# A nanobody against 2-iminobutanoate/2-iminopropanoate deaminase

Let's begin with an arginine. It sits on a helix of our target, 2-iminobutanoate/2-iminopropanoate deaminase, offering a nanobody both a charged tip and a long hydrocarbon stem. Nothing here is measured in a lab: the structures and the effects of the changes are all computed.

Here is the target: MEITRLHVGKRLSEVAIHNNTIYLAGQIAEDTTQGIVGQTREVLGHVDRLLMEAGSDKTCILSCQIYIADMKDFDGMNEVWDDWVASGHTPPRATVEAKLANPACLVEIVIIAAER

And here is the starting nanobody: QVQLQESGGGLVQAGGSLRLSCAASGSTSSLDYMGWYRQAPGKQRELLASILGGGRTKYADSVKDRFTISRDNAKNTVYLQINSLKPEDTAVYYCNSSSGREYRKYNDYWGQGTQVTVSS

Predicted structure:
């Protein structure tokens, strides 16, 4: 099967689709002056948009990896997540602390989803 | 920057058809996604159909038998053929596109909309 890509840049693509499976690049906030709640809202909004463009939605997420810069922000990230996640369709998720490529980023989320 | 311009709306009797056009101009080389939406007064904006750069299409269940999306890459234009129109299809129809960049400047582009009015 061929690979369909969306938003292809010089260094990365935001989306790759292969064999009914959607892979998102790691999602981060545009406005990194915000705290964890604001950054997480932006990140999950990007996930929603990209999944929609790829023909899917958050009920079809197969895997979710969350990286946070500091575990002190775990509860703030989850506050946004718990309000956002699809009731009855919560995805497998792991959350770990990591030094992110941009030190102003507090959270990065990597998603794999099925096509609808 | 990308500018989107819809056209092709108008007044049509029930059972009729229209072809809506969305012409894109500006920095169009990054437009991998094009979608058509509609919004009736007092209702939420509804995604109807989408098309990717490779021609892959998706449709909302409510319209999949009546609407067809297509694109002409040479003209940077996306079309929505809307057939068997009903009064409940009355709405402003919008096209939408976006581009992604490294580290995420998603530029979400909307046209100004074209009115479709279906009389019974």
């Amino acid at each position: 099967m061929e690979i369909t890509r969306l938003h292809v840049g010089k260094r990365l693509s935001e989306v790759a689709i292969h064999n009914n499976t959607i892979y998102l690049a790691g999602q981060i906030a545009e406005d990194t002056t915000q705290g964890i709640v604001g950054q997480t809202r932006e990140v999950l909004g990007h996930v929603d948009r990209l999944l929609m463009e790829a023909g899917s939605d958050k009920t079809c997420i197969l895997s979710c990896q969350i990286y946070i810069a500091d575990m002190k922000d775990f509860d703030g990230m989850n506050e946004v997540w718990d309000d956002w996640v699809a009731s009855g369709h919560t995805p497998p998720r792991a959350t770990v602390e990591a030094k992110l490529a941009n030190p102003a980023c507090l959270v990065e989320i990597v998603i794999i989803a099925a096509e609808r | 920057q990308v500018q989107l311009q819809e056209s092709g709306g108008g007044l049509v009797q029930a059972g009729g058809s229209l072809r809506l056009s969305c012409a894109a101009s500006g920095s169009t080389s990054s437009l991998d996604y094009m979608g058509w939406y509609r919004q009736a007064p007092g209702k939420q904006r509804e995604l109807l159909a989408s098309i990717l750069g490779g021609g892959r299409t998706k449709y909302a269940d409510s319209v999949k038998d009546r609407f067809t999306i297509s694109r002409d890459n040479a003209k940077n234009t996306v079309y929505l053929q809307i057939n068997s129109l009903k009064p409940e299809d009355t709405a402003v129809y919008y096209c939408n596109s976006s581009s992604g960049r490294e580290y995420r400047k998603y530029n979400d582009y909307w046209g100004q909309g074209t009115q479709v009015t279906v009389s019974s």

Numbering runs sequentially along each chain, without an antibody scheme. Our arginine is the target's Arg49, and it shares its helix with Met52 and Glu53. Nearby in the site, a strand carrying Leu6 leads into a loop at His7. Each mutant is compared with its parent, the best design so far.

## CDR3 and CDR1

We change the nanobody's tyrosine 103 and arginine 104, both in CDR3, to isoleucine, and computed binding goes down. In the parent, Tyr103 grazes the target's Arg11, and Arg104 rests against its Ile28. The mutant has no reliable placement on the target, and we cannot tell which change is responsible.

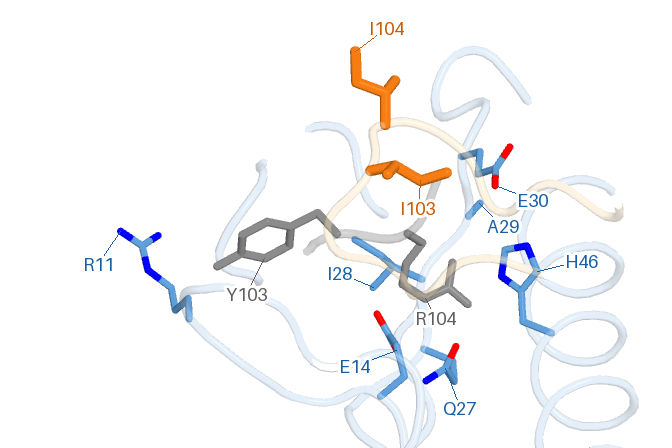
Isoleucines 103 and 104 laid onto the parent's pose near target Arg11 and Ile28, with old side chains gray, new ones orange and target residues blue. Here and below, any dashes link polar atoms that lie close in one sampled model; the text goes by what most predictions agree on, which may be fewer bonds.

Next, aspartate 32 to glycine in CDR1 comes with arginine 101 to proline in CDR3. Computed binding drops. Asp32 lies against the target's Leu6 and His7 and hydrogen-bonds to the backbone of His7 and Val8, while Arg101 only brushes its Glu14. With both replaced, the predicted arrangement is uncertain.

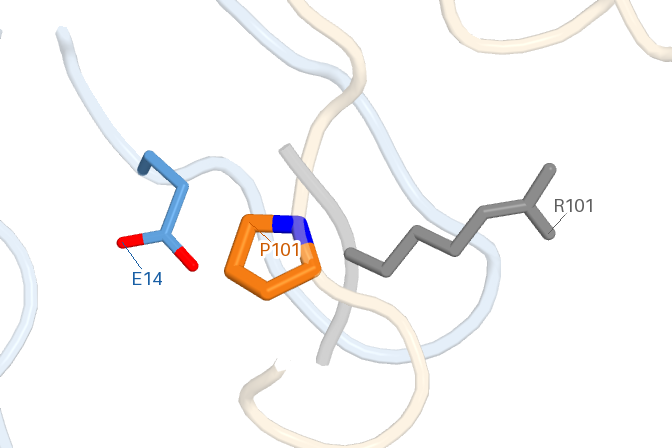
Arginine 101 to proline, with target Glu14.

What about aspartate 32 to glycine alone? Computed binding again goes down, with no dependable pose. So this change is enough for a loss, probably because glycine has no carboxylate to hold the target's backbone.

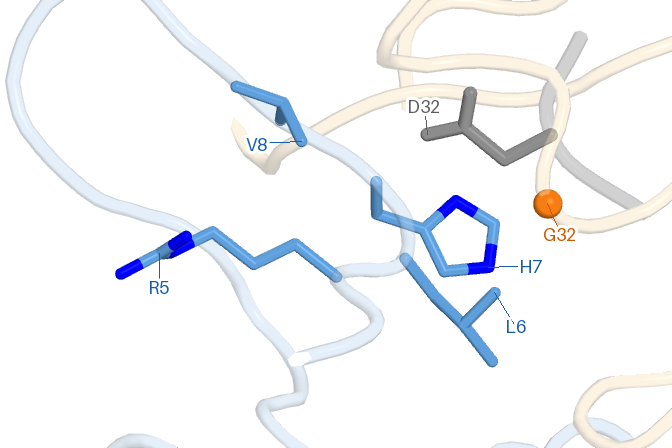
Aspartate 32 to glycine, with target Leu6, His7 and Val8.

Next door in CDR1, tyrosine 33 to serine lowers computed binding. The parent's ring lies across Met52 and Glu53 on the target helix. Serine is presumably too short to cover that surface, and the mutant finds no convincing position.

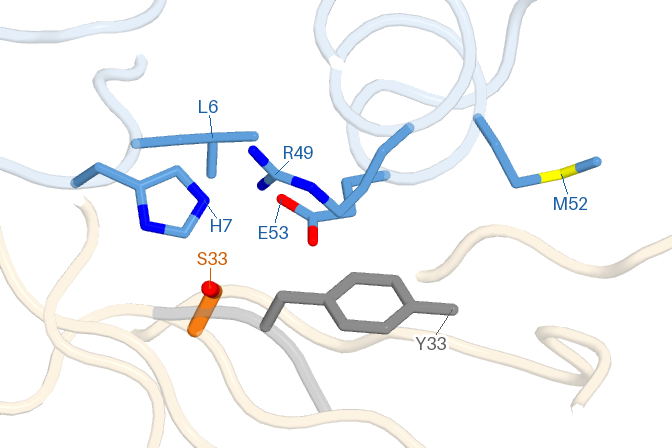
Tyrosine 33 to serine, with target Met52 and Glu53.

With serine 99 to threonine in CDR3, computed binding holds about level. Either side chain just skims the target's His7, so the extra methyl group seems to add little. We keep the parent.

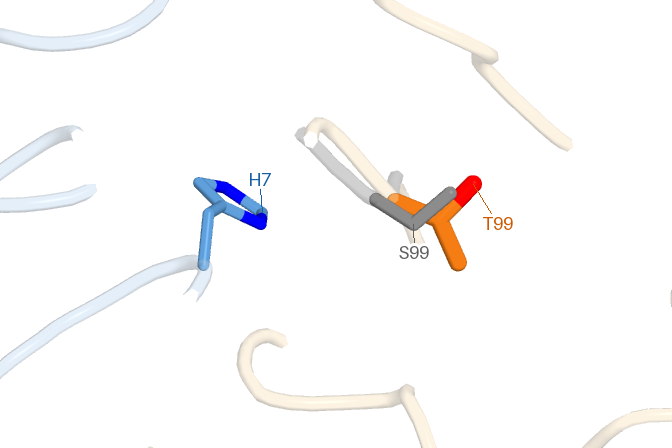
Serine 99 to threonine, with target His7.

Now take tyrosine 33 to asparagine: computed binding falls. An amide can form hydrogen bonds, but it lacks the broad face that tyrosine presents to the target's Met52 and Glu53. The placement becomes unreliable.

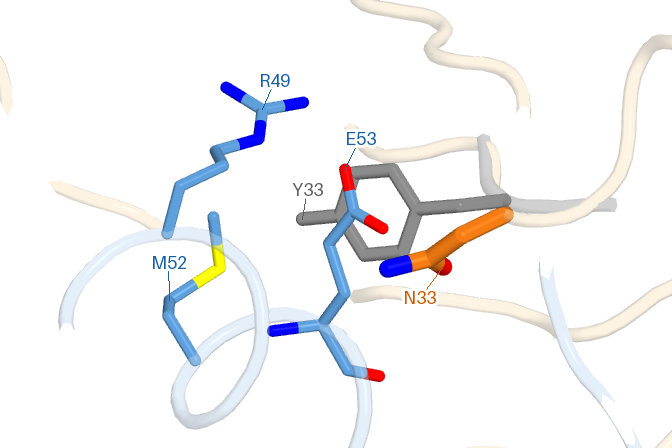
Asparagine 33 laid onto the parent's pose, with target Arg49, Met52 and Glu53.

## CDR2 and CDR1

Changing arginine 56 to phenylalanine in CDR2 sends computed binding down. Arg56 forms a salt bridge with the target's Glu115, which an uncharged ring cannot do. That loss may be why no clear pose emerges.

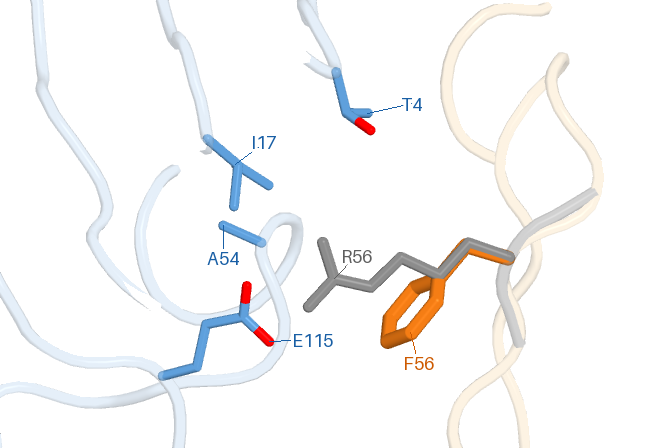
Phenylalanine 56 laid onto the parent's pose, with target Thr4, Ile17 and Glu115.

For tyrosine 33 to leucine, computed binding goes down, and the pose is again unsettled. Leucine is hydrophobic, yet fails to substitute, just as serine and asparagine do. This suggests that the target's Met52 and Glu53 suit something with tyrosine's reach and flat shape. Our parent is still the starting nanobody.

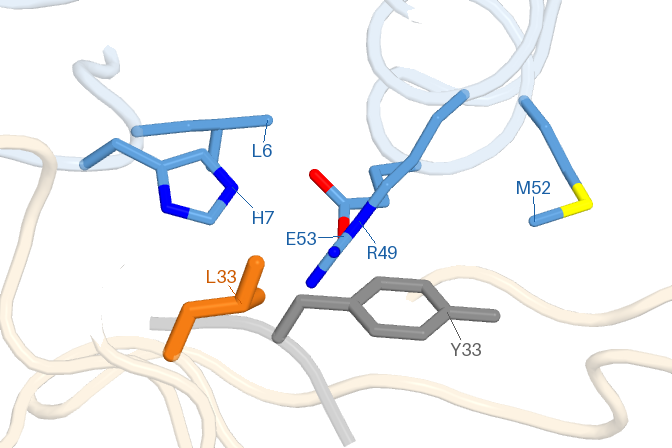
Tyrosine 33 to leucine, with target Met52 and Glu53.

## CDR3 between His7 and the helix

We change glycine 100 to tyrosine, and computed binding goes up sharply. Glycine offers only a backbone hydrogen bond to the target's His7. Tyrosine nestles against His7, Glu14, His46 and Leu50, apparently filling space left empty between loop, strand and helix. The nanobody's Arg104 also gains a salt bridge to the target's Glu14 and a hydrogen bond to its Gly26 backbone. This mutant becomes the parent.

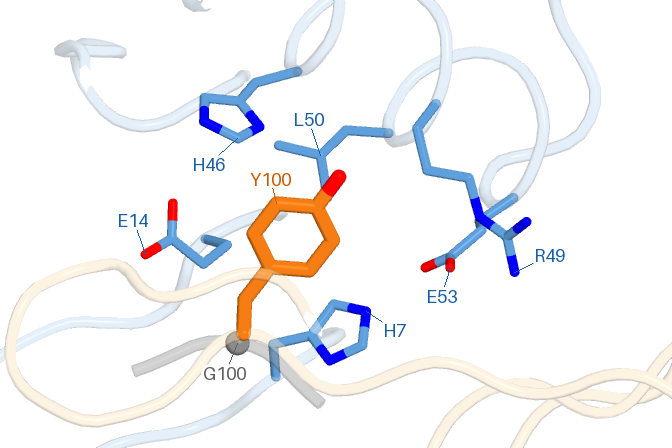
Glycine 100 to tyrosine, with target His7, Glu14, His46 and Leu50.

Two positions back, serine 98 to aspartate brings computed binding down steeply. The serine hydrogen-bonds to the target's Glu53. Aspartate would put one negative charge beside another, a likely reason the complex can no longer be placed with confidence.

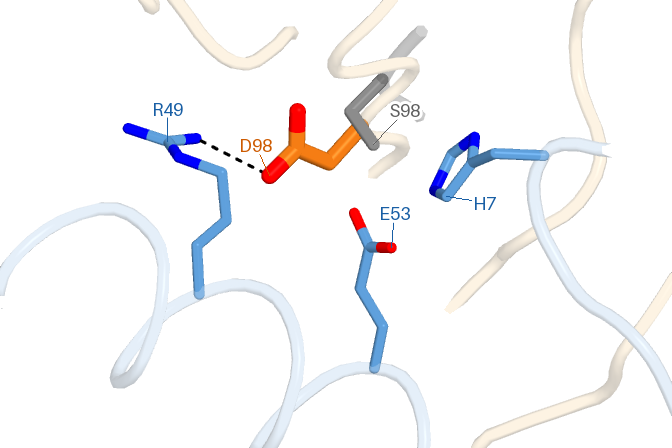
Serine 98 to aspartate, with target Arg49 and Glu53.

Then comes asparagine 96 to isoleucine, and computed binding falls a long way. Asn96 hydrogen-bonds to the target's Arg49. Isoleucine is similar in size but has no polar group to offer, which may explain the lack of a trustworthy pose.

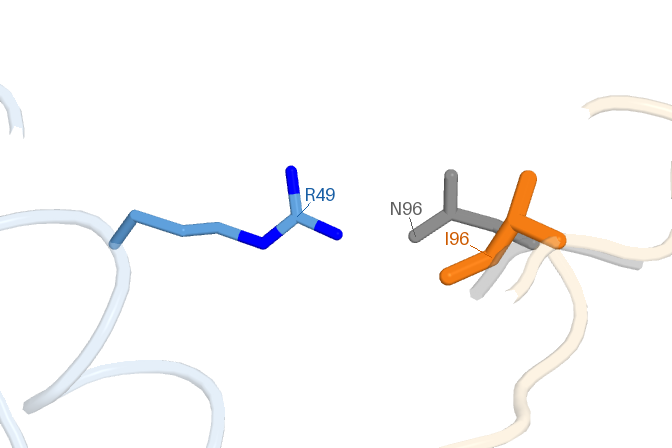
Asparagine 96 to isoleucine, with target Arg49.

## CDR3 along the Ile28 loop and the helix

When arginine 104 changes to glycine, computed binding rises. The arginine's salt bridge to the target's Glu14 disappears, along with its hydrogen bond to Gly26 and its packing against Ile28. Glycine only lightly meets Ile28, Ala29, Glu30 and His46, while the nanobody's Lys105 now leans on Glu30. These contacts hardly explain the gain; perhaps a more flexible CDR3 settles more comfortably. We carry Gly104 forward.

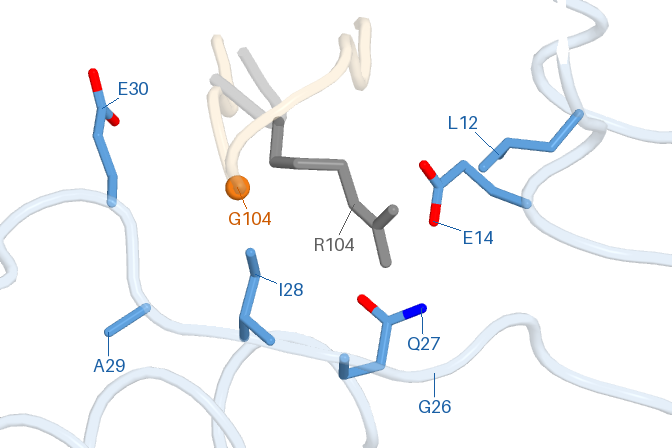
Arginine 104 to glycine, with target Glu14, Gly26, Ile28 and Glu30.

Now consider tyrosine 100 to arginine, for which computed binding goes down. Arginine still touches the target's His7, Glu14 and His46, adding a salt bridge to Glu14 and a hydrogen bond to Gln27. Elsewhere, the nanobody's Lys58 pairs with the target's Glu115, and its Tyr103 meets Ile28. But the parent's ring also reaches Arg49 and Leu50, and arginine loses both. Filling this pocket seems to matter more than pairing charges, so tyrosine stays.

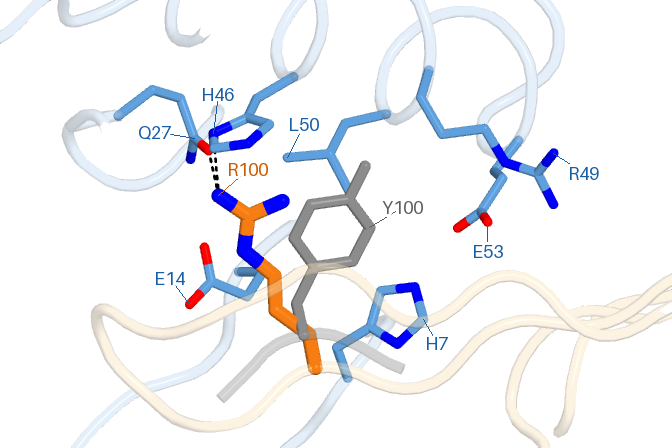
Tyrosine 100 to arginine, with target Glu14, Gln27, Arg49 and Leu50.

We make two changes together, tyrosine 103 to glycine and aspartate 108 to leucine. Up goes computed binding. Position 103 only grazes the target's Ile28, Ala29 and Glu30, before and after. Position 108 trades a salt bridge with the target's Arg49 for nonpolar contact, plausibly along the arginine's stem, while the nanobody's Tyr106 stops resting on Arg49. Neither change is tested alone, so the credit goes to the pair, and both enter the parent.

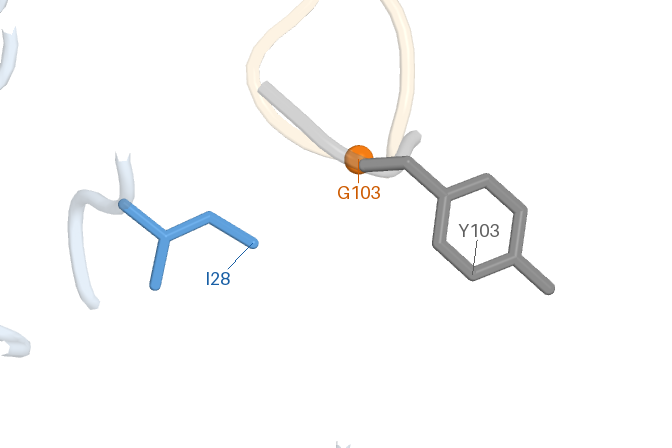
Tyrosine 103 to glycine, with target Ile28.

## CDR3 beside His7, and CDR1

Serine 99 to arginine raises computed binding. Like serine, and like the threonine we saw earlier, arginine makes only glancing contact with the target's His7. The contacts offer no explanation here. Arg99 is carried forward.

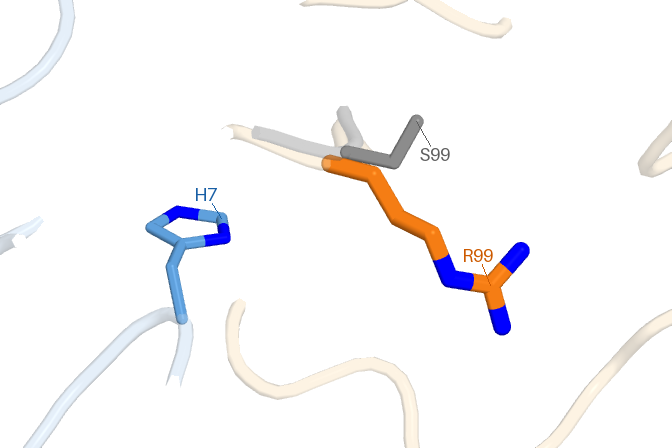
Serine 99 to arginine, with target His7.

Pair methionine 34 to threonine in CDR1 with tyrosine 100 to glycine, and computed binding plunges. Position 34 has no lasting target contact either way. Gly100 keeps a backbone hydrogen bond to the target's His7 but leaves the pocket empty. The nanobody's Asn96 lets go of Arg49, and its Glu102 loses Arg11 and Leu12. New contacts from its Asp32, Arg101 and Tyr106, to His7, Ile28 and Glu30 respectively, evidently do not compensate. Given the earlier mutants at position 100, the missing ring is the likely cause, though Thr34 may contribute.

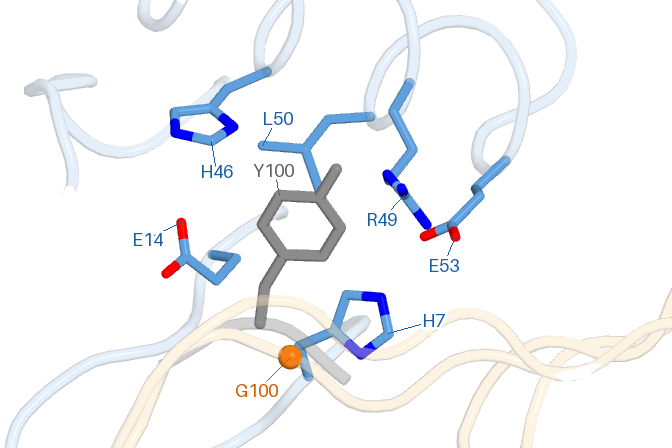
Tyrosine 100 to glycine, with target His7, Glu14, His46, Arg49 and Leu50.

## The whole interface

The best design carries Arg99, Tyr100, Gly103, Gly104 and Leu108, all in CDR3. Its computed binding is far above that of the starting nanobody, and its interface is confidently predicted.

Here is its sequence: QVQLQESGGGLVQAGGSLRLSCAASGSTSSLDYMGWYRQAPGKQRELLASILGGGRTKYADSVKDRFTISRDNAKNTVYLQINSLKPEDTAVYYCNSSRYREGGKYNLYWGQGTQVTVSS

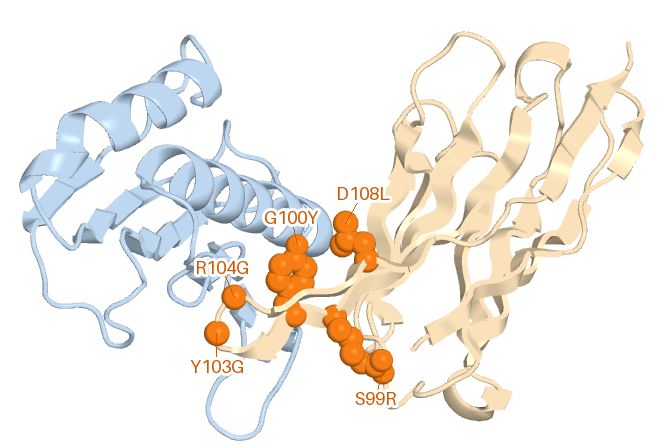
The final complex, with the target pale blue, the nanobody pale orange and the changed side chains as orange spheres.

So what does this target want? Above all, the predictions favor an aromatic ring at nanobody position 100, lodged among the target's His7, Glu14, His46, Arg49 and Leu50. Along the target helix, they favor tyrosine at 33 over Met52 and Glu53, a neutral hydrogen-bond donor at 98 for Glu53, and an amide at 96 for Arg49. Aspartate at 32 holds the target's His7 backbone, and a positive charge at 56 meets its Glu115.

The predictions also favor glycine at 104, glycine at 103 together with leucine at 108, and arginine at 99, for less clear reasons. They argue against shrinking the nanobody's tyrosines at 33 and 100, placing an acid at 98, or stripping the polar groups from 32, 56 and 96. And they caution against judging a design by its salt bridges: here computed binding can go up as one is lost, and down as one is gained.